Engineer: The target is an Ohr family peroxiredoxin from Verrucomicrobiota, with this sequence: MKTTTPAATMLSENGRDGKIESDDKTFVVDFAPADGADGADGITPEHLFAGAYAACFHSALKSAAGKAHHDITGSTVVVTTRLVEQPDHGTALTVDLRASIPGVSASDAGRLLHQAHGSCPYSKAVRGNITVNLSLD

The starting minibinder is: SFLSSMEEAVELIENKKIDEADKIMFSYYDIKYEGKGDLSLLEGVTEAEFNEGAFVAEETYARNQ

Predicted complex (target, then binder):
Amino acid sequence: MKTTTPAATMLSENGRDGKIESDDKTFVVDFAPADGADGADGITPEHLFAGAYAACFHSALKSAAGKAHHDITGSTVVVTTRLVEQPDHGTALTVDLRASIPGVSASDAGRLLHQAHGSCPYSKAVRGNITVNLSLD
Amino acid sequence: SFLSSMEEAVELIENKKIDEADKIMFSYYDIKYEGKGDLSLLEGVTEAEFNEGAFVAEETYARNQ
Repeated sequence: MKTTTPAATMLSENGRDGKIESDDKTFVVDFAPADGADGADGITPEHLFAGAYAACFHSALKSAAGKAHHDITGSTVVVTTRLVEQPDHGTALTVDLRASIPGVSASDAGRLLHQAHGSCPYSKAVRGNITVNLSLD
Repeated sequence: SFLSSMEEAVELIENKKIDEADKIMFSYYDIKYEGKGDLSLLEGVTEAEFNEGAFVAEETYARNQ
């Protein structure tokens, strides 16, 4: 079975100091300056990466739970990503991913977490390249 | 060792011996997340090594479904 979603295309202007927008201009994000106190109210490229990863991973988690016949209603996934300096690779991303999976044993939650990590397209995209720290609440 | 156990689980999955593979995987998930079983089986295994081995095994399940 071939499974696809529509392609997603975004235009960047002025990088981290500017904006991104979709082809039809219905999705536009203006980025906050990296050095400003208004960073608490602003969006950075890291927000977009973390949000995409969190949503994608959570869908993989729900799929894994469904196949295992676990009801994980109320589950959450929180992704925190940072830019860090690495001695051999320059600036790179790290990912901390924390899942809360109520209603199942810790071993079952652990398996679901790793099943999701094995199947999530974002986990596959970064495999062997950046650190992804997985944890359970 | 953990790595040889994950290789065994992968082979079992590829041969459709899912129950046997599950027994291996849950023996390690019980150690890691419940603290139950022979804890020495994960001695010296880093978080990165555990995640990579579990990733490979669980990805193999996904490919064989």

Analyst: All structures and binding changes here are a computational model's predictions, not observations.

Engineer: What happens with aspartate in place of the binder's Glu34?

Analyst: The mutant scores level with the starting design, which remains our template, the best design so far. From the binder's second helix, Glu34 hydrogen-bonds to the target's Ala106 and Ser107. The shorter aspartate only grazes them, so those bonds seem dispensable.

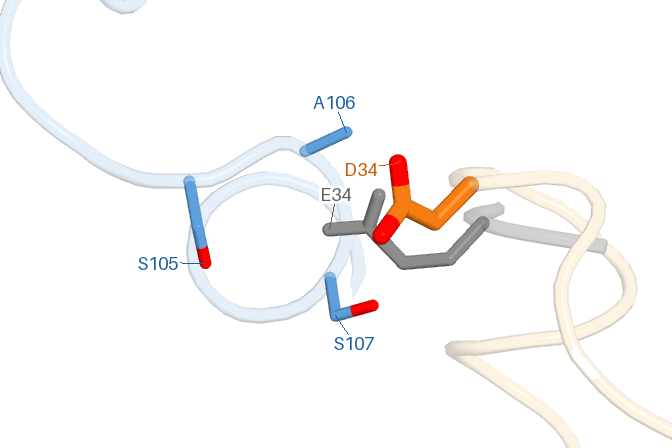
Aspartate in place of Glu34 near Ala106 and Ser107, with the old side chain gray, the new one orange and target residues blue. Dashes in these pictures mark polar contacts in a single prediction; some don't hold up in repeat predictions, and the text doesn't count them.

Engineer: And proline in place of Asp30, on the same helix?

Analyst: It scores below the template. Asp30 hydrogen-bonds to the target's Ser107, while the mutant has no reliable placement. Proline lacks a backbone amide hydrogen and may distort the helix.

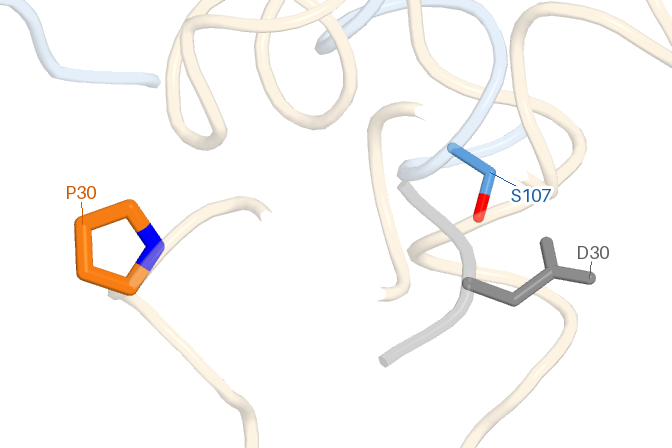
Proline in place of Asp30 near Ser107, overlaid on the earlier pose.

Engineer: What about methionine in place of Ala54, in the binder's third helix?

Analyst: That scores far above the template and replaces it. Both side chains lie against the target's His114. With the same partner, the likely advantage is that long, flexible methionine covers more of the ring than alanine's methyl group can.

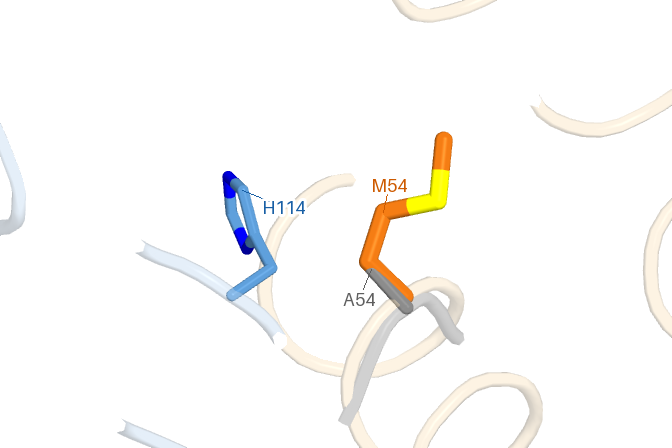
Methionine in place of Ala54, beside His114.

Engineer: With Met54 kept, how does glutamate in place of Asp30 fare?

Analyst: It ties with the template, so it isn't kept. The hydrogen bond to the target's Ser107 fades to a glancing contact. That bond appears unimportant, which points to the backbone as proline's problem.

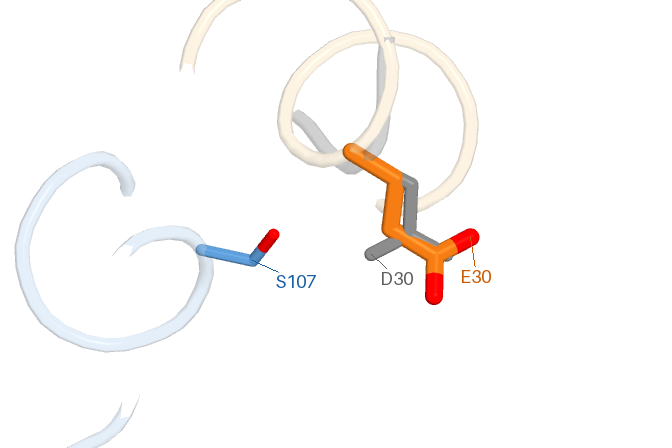
Glutamate in place of Asp30, near Ser107.

Engineer: Aspartate in place of Phe55?

Analyst: The mutant scores far below the template. The binder's Phe55 rests against the target's His117, Gly118 and Arg127; with aspartate, the binding arrangement is uncertain. Glycine leaves the target helix exposed to a broad ring, and a small, charged group probably covers it poorly.

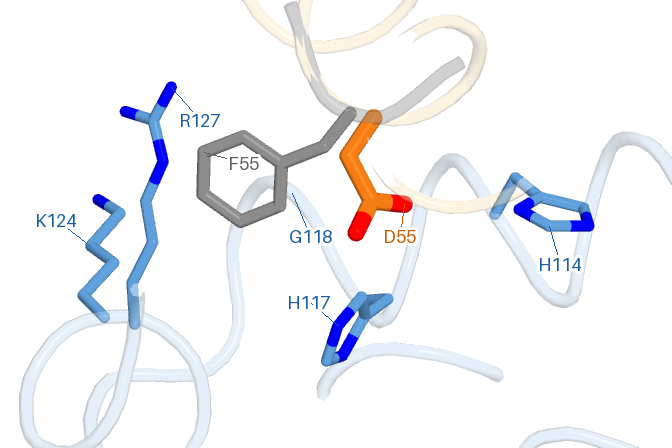
Aspartate in place of Phe55 near His117, Gly118 and Arg127, overlaid on the earlier pose.

Engineer: How about tryptophan in place of Glu58, further along that helix?

Analyst: This lands far below the template. Glu58 forms a salt bridge with the target's Arg111 and lies along His114 and Gln115. The mutant cannot be placed with confidence, and either lost charge or added bulk could be responsible.

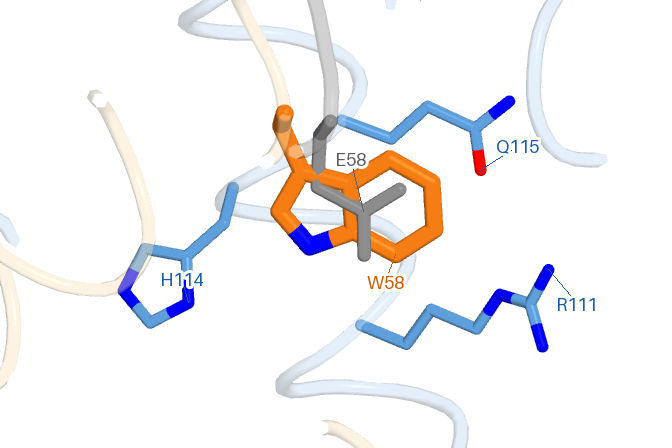
Tryptophan in place of Glu58, with Arg111, His114 and Gln115.

Engineer: Back on the second helix, what does arginine in place of Phe26 do?

Analyst: It scores about even with the template, which stays. Phe26 leans on the target's Ser107 and Arg111. Arginine gains a salt bridge to the target's Asp108 but brings positive charge close to Arg111, so attraction and repulsion may cancel.

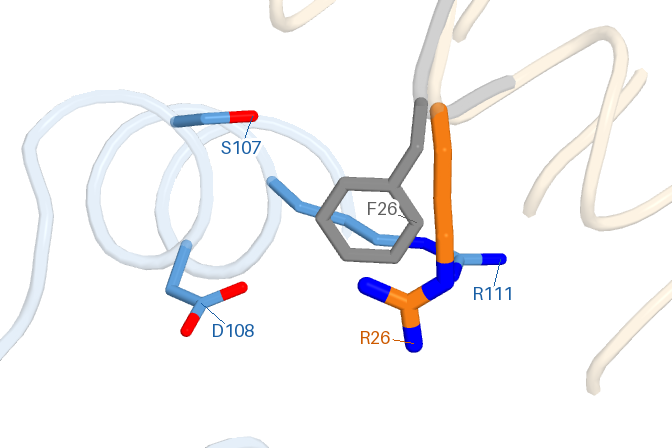
Arginine in place of Phe26, with Ser107, Asp108 and Arg111.

Engineer: Take serine in place of Phe26, glycine in place of Met54 and glutamine in place of Glu58 together.

Analyst: The combination scores far below the template, with no dependable pose. It removes bulk facing the target's Ser107 and His114, along with the charge paired with Arg111. Glycine may also loosen the helix, but the effects can't be separated.

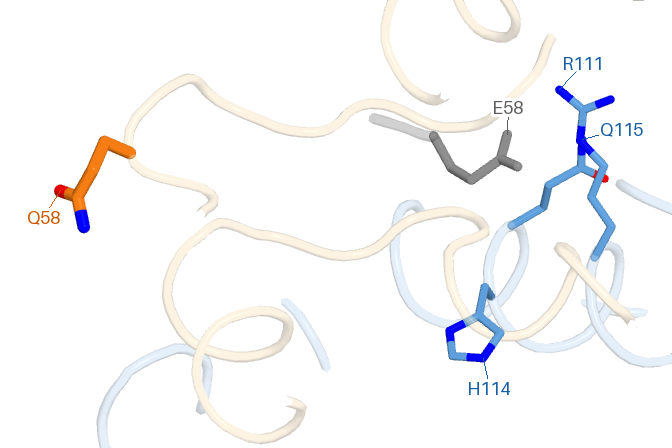
Glutamine in place of Glu58 near Arg111, His114 and Gln115, overlaid on the earlier pose.

Engineer: And methionine in place of Tyr33?

Analyst: That mutant falls far below the template. From the second helix, Tyr33 contacts the target's Ala106, Gly110, His114 and Leu136, and hydrogen-bonds to His114. Methionine keeps most of those neighbors but loses His114. This suggests that greasy bulk is not enough, and that the ring, its hydroxyl or both matter.

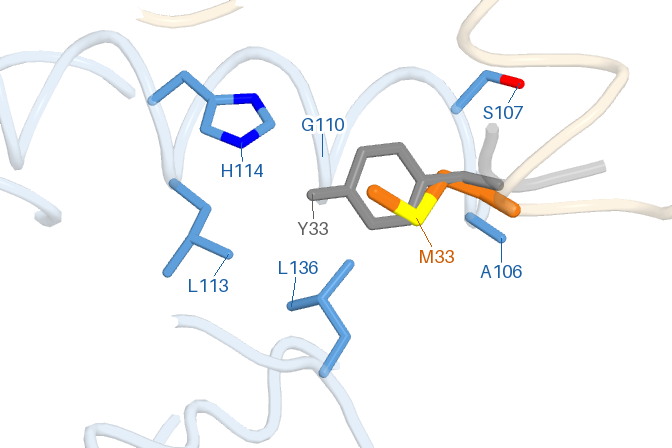
Methionine in place of Tyr33, with Ala106, Gly110, His114 and Leu136.

Engineer: What of tyrosine in place of Met54, serine in place of Glu58 and asparagine in place of Tyr61?

Analyst: Together they score far below the template, and the docking is unresolved. The binder's Tyr61 only brushes the target's Arg111. Likelier causes are a rigid ring crowding the target's His114 or the loss of Glu58's salt bridge, though neither is isolated.

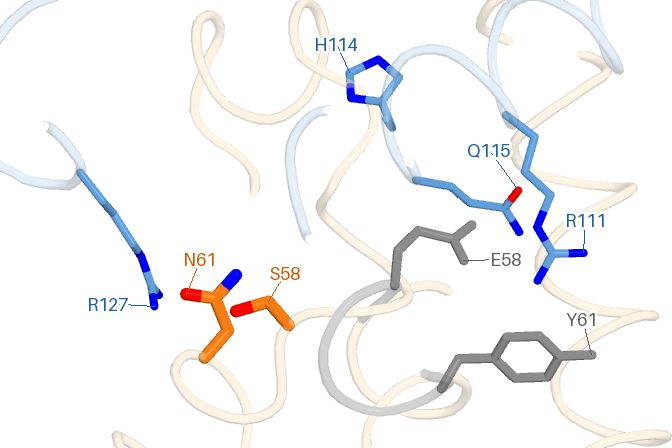
Serine in place of Glu58 and asparagine in place of Tyr61 near Arg111, His114 and Gln115, overlaid on the earlier pose.

Engineer: Serine in place of Asn51, in the third helix?

Analyst: It comes in below the template. Asn51 sits against Leu134 on a target strand, whereas serine only skims that residue, His114 and His117. It is probably too short to fill the space.

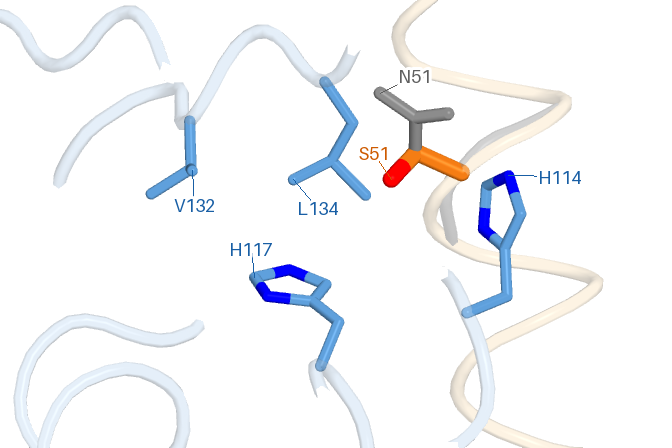
Serine in place of Asn51, with His114, His117 and Leu134.

Engineer: Suppose we combine isoleucine in place of Ala9, arginine in place of Glu52 and aspartate in place of Phe55.

Analyst: The result scores far below the template and has no trustworthy pose. Ala9, in the binder's first helix, has no steady target contact. Glu52 pairs with the target's Arg127, which arginine would be expected to repel. Still, Asp55 alone is costly enough to account for the drop.

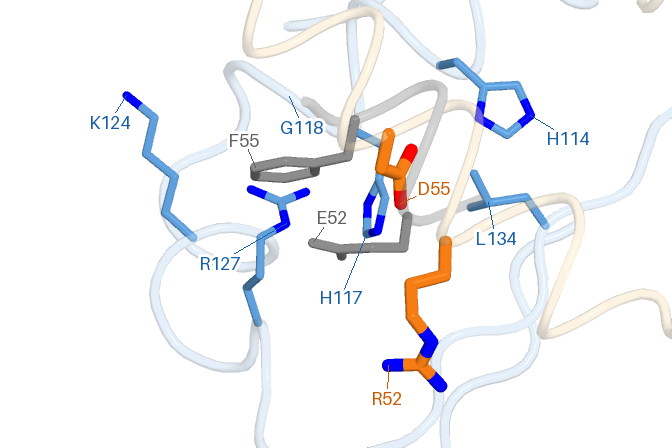
Aspartate in place of Phe55 and arginine in place of Glu52, with His117, Gly118 and Arg127.

Engineer: What about methionine in place of Phe26 with glutamate in place of Asp30?

Analyst: This pair scores above the template, and both swaps carry forward. Met26 keeps contact with the target's Ser107 but not Arg111, while Glu30 rests against Ser107 instead of hydrogen-bonding to it. The binder's Glu58 gains a hydrogen bond to the target's Gln115. Since Glu30 alone changes little, the benefit presumably comes from Met26 or the pairing.

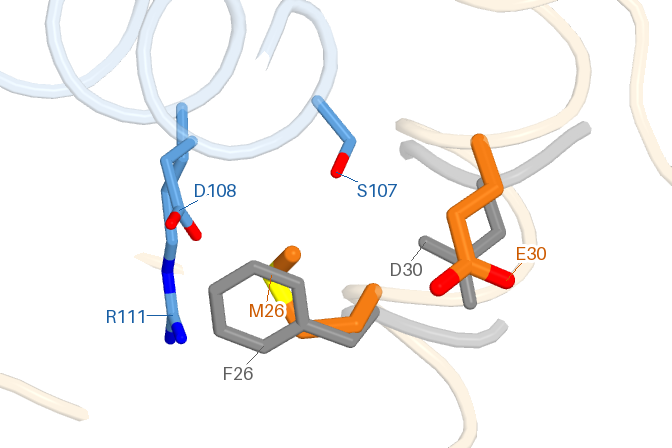
Methionine in place of Phe26 and glutamate in place of Asp30, with Ser107, Asp108 and Arg111.

Engineer: From there, what of glutamine in place of Met25, isoleucine in place of Met26 and tyrosine in place of Phe55?

Analyst: The mutant scores below the template. Binder position 25 is marginal to the target's Arg111 either way. Tyr55 keeps the target's Gly118 and Arg127 and adds His117, but Ile26 and Glu30 lose their contact with Ser107. That loss may matter, though no single swap can be blamed.

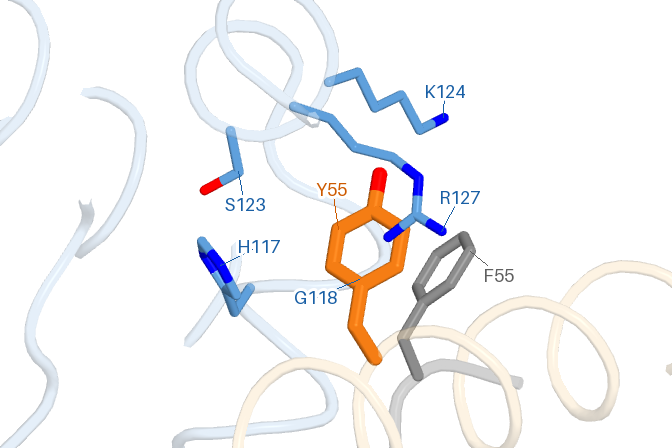
Tyrosine in place of Phe55, with His117, Gly118 and Arg127.

Engineer: And aspartate in place of Glu34, aspartate in place of Phe55 and tryptophan in place of Glu58?

Analyst: That set scores far below the template. Asp34 still hydrogen-bonds to the target's Ser107. Asp55 gains a salt bridge to the target's Arg127 but leaves Gly118, and Trp58 lies along Arg111 and Gln115 without glutamate's polar bonds. The binder's Tyr33 also loses the target's His114. The new salt bridge evidently cannot offset these losses.

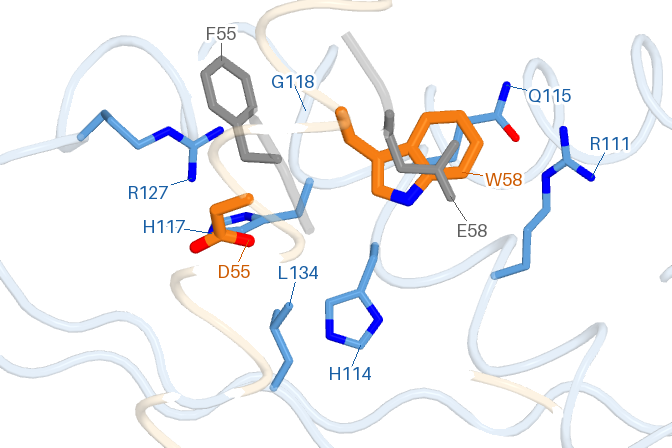
Tryptophan in place of Glu58 and aspartate in place of Phe55, with Arg111, Gln115, Gly118 and Arg127.

Engineer: How about glutamate in place of Asp22, aspartate in place of Glu34 and alanine in place of Glu47?

Analyst: These score above the template and all join it. Glu22, in the second helix, preserves a salt bridge to the target's Arg111. Asp34 touches the target's Ala106 but gives up the bonds to Ser107, and Ala47, in the third helix, eases away from the target's Thr131. The contacts don't explain the gain.

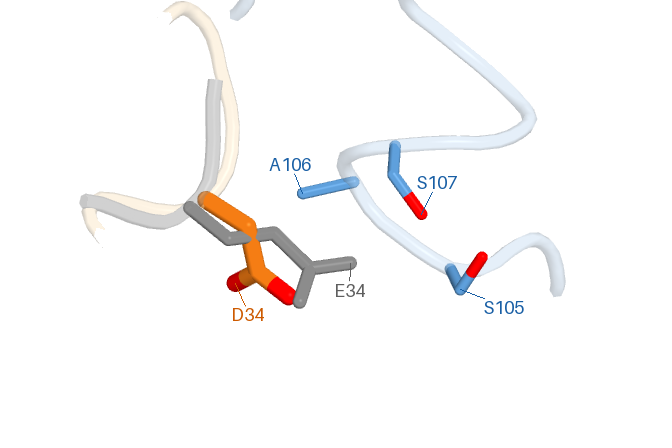
Aspartate in place of Glu34, near Ala106 and Ser107.

Engineer: On that template, proline in place of Asp34 and serine in place of Glu58?

Analyst: The pair scores far below it, with no settled placement. Proline may disturb the helix beside the target's Ala106, while serine lacks the charge and reach for Glu58's bonds to Arg111 and Gln115.

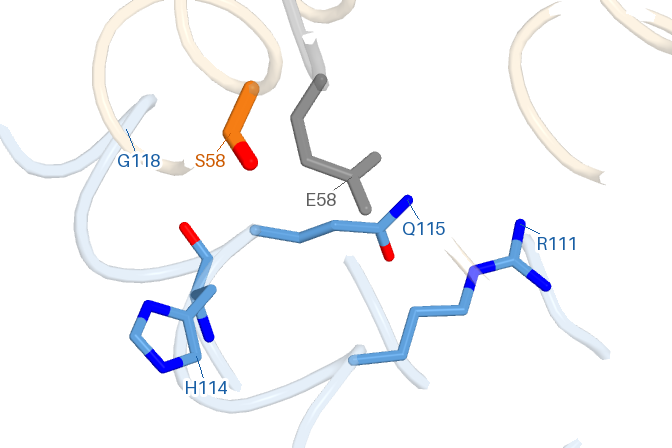
Serine in place of Glu58, with Arg111, His114 and Gln115.

Engineer: And glutamate in place of Phe50, with serine in place of Glu58?

Analyst: This scores far below the template, and its pose is uncertain. In the third helix, a charge replaces the ring lying against the target's His114, and Glu58's salt bridge goes too. Either could contribute.

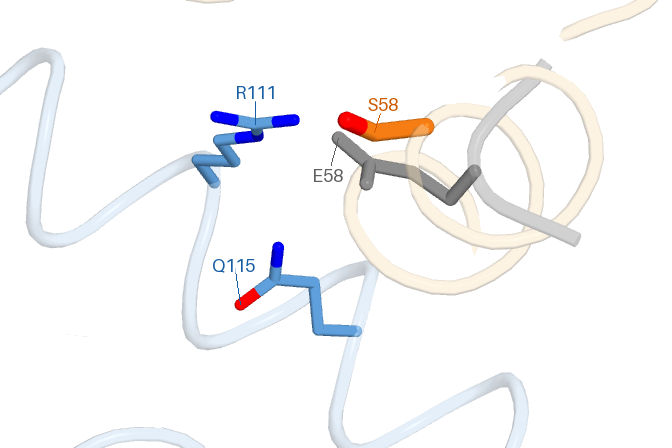
Serine in place of Glu58 near Arg111 and Gln115, overlaid on the earlier pose.

Engineer: Which design comes out best overall?

Analyst: The one carrying Glu22, Met26, Glu30, Asp34, Ala47 and Met54. It scores far above the start, with a confidently predicted interface: SFLSSMEEAVELIENKKIDEAEKIMMSYYEIKYDGKGDLSLLEGVTAAEFNEGMFVAEETYARNQ

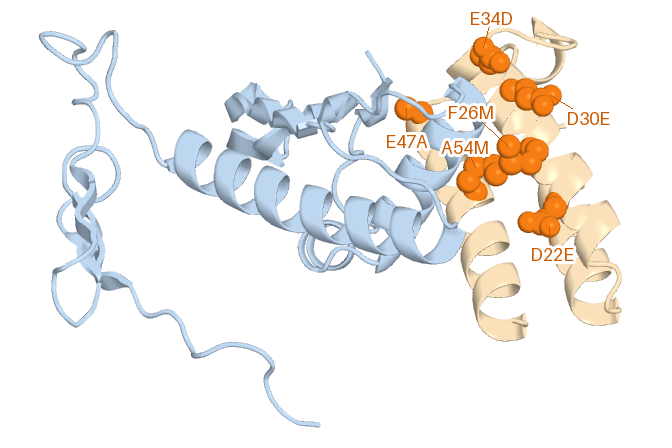
The final complex, with the target pale blue, the binder pale orange and changed side chains as orange spheres.

Engineer: So what does this target want from a binder?

Analyst: The predictions favor two helices covering the target helix that runs from Ala106 to Gly118. Around the target's His114, they favor the binder's Tyr33 and Met54, with Phe50 alongside, though that residue is never changed alone. They also favor a ring at binder position 55 over the target's Gly118 and Arg127, and asparagine over serine at 51.

The target's Arg111 pairs with acids at binder positions 22 and 58, and every mutant lacking Glu58 scores far below its template. Near the target's Ala106 and Ser107 there is more freedom: Met26 with Glu30 is favored, and either acid serves at 34. The predictions argue against proline in the second helix, and against giving up the ring at 33 or 55, even for a new salt bridge at 55.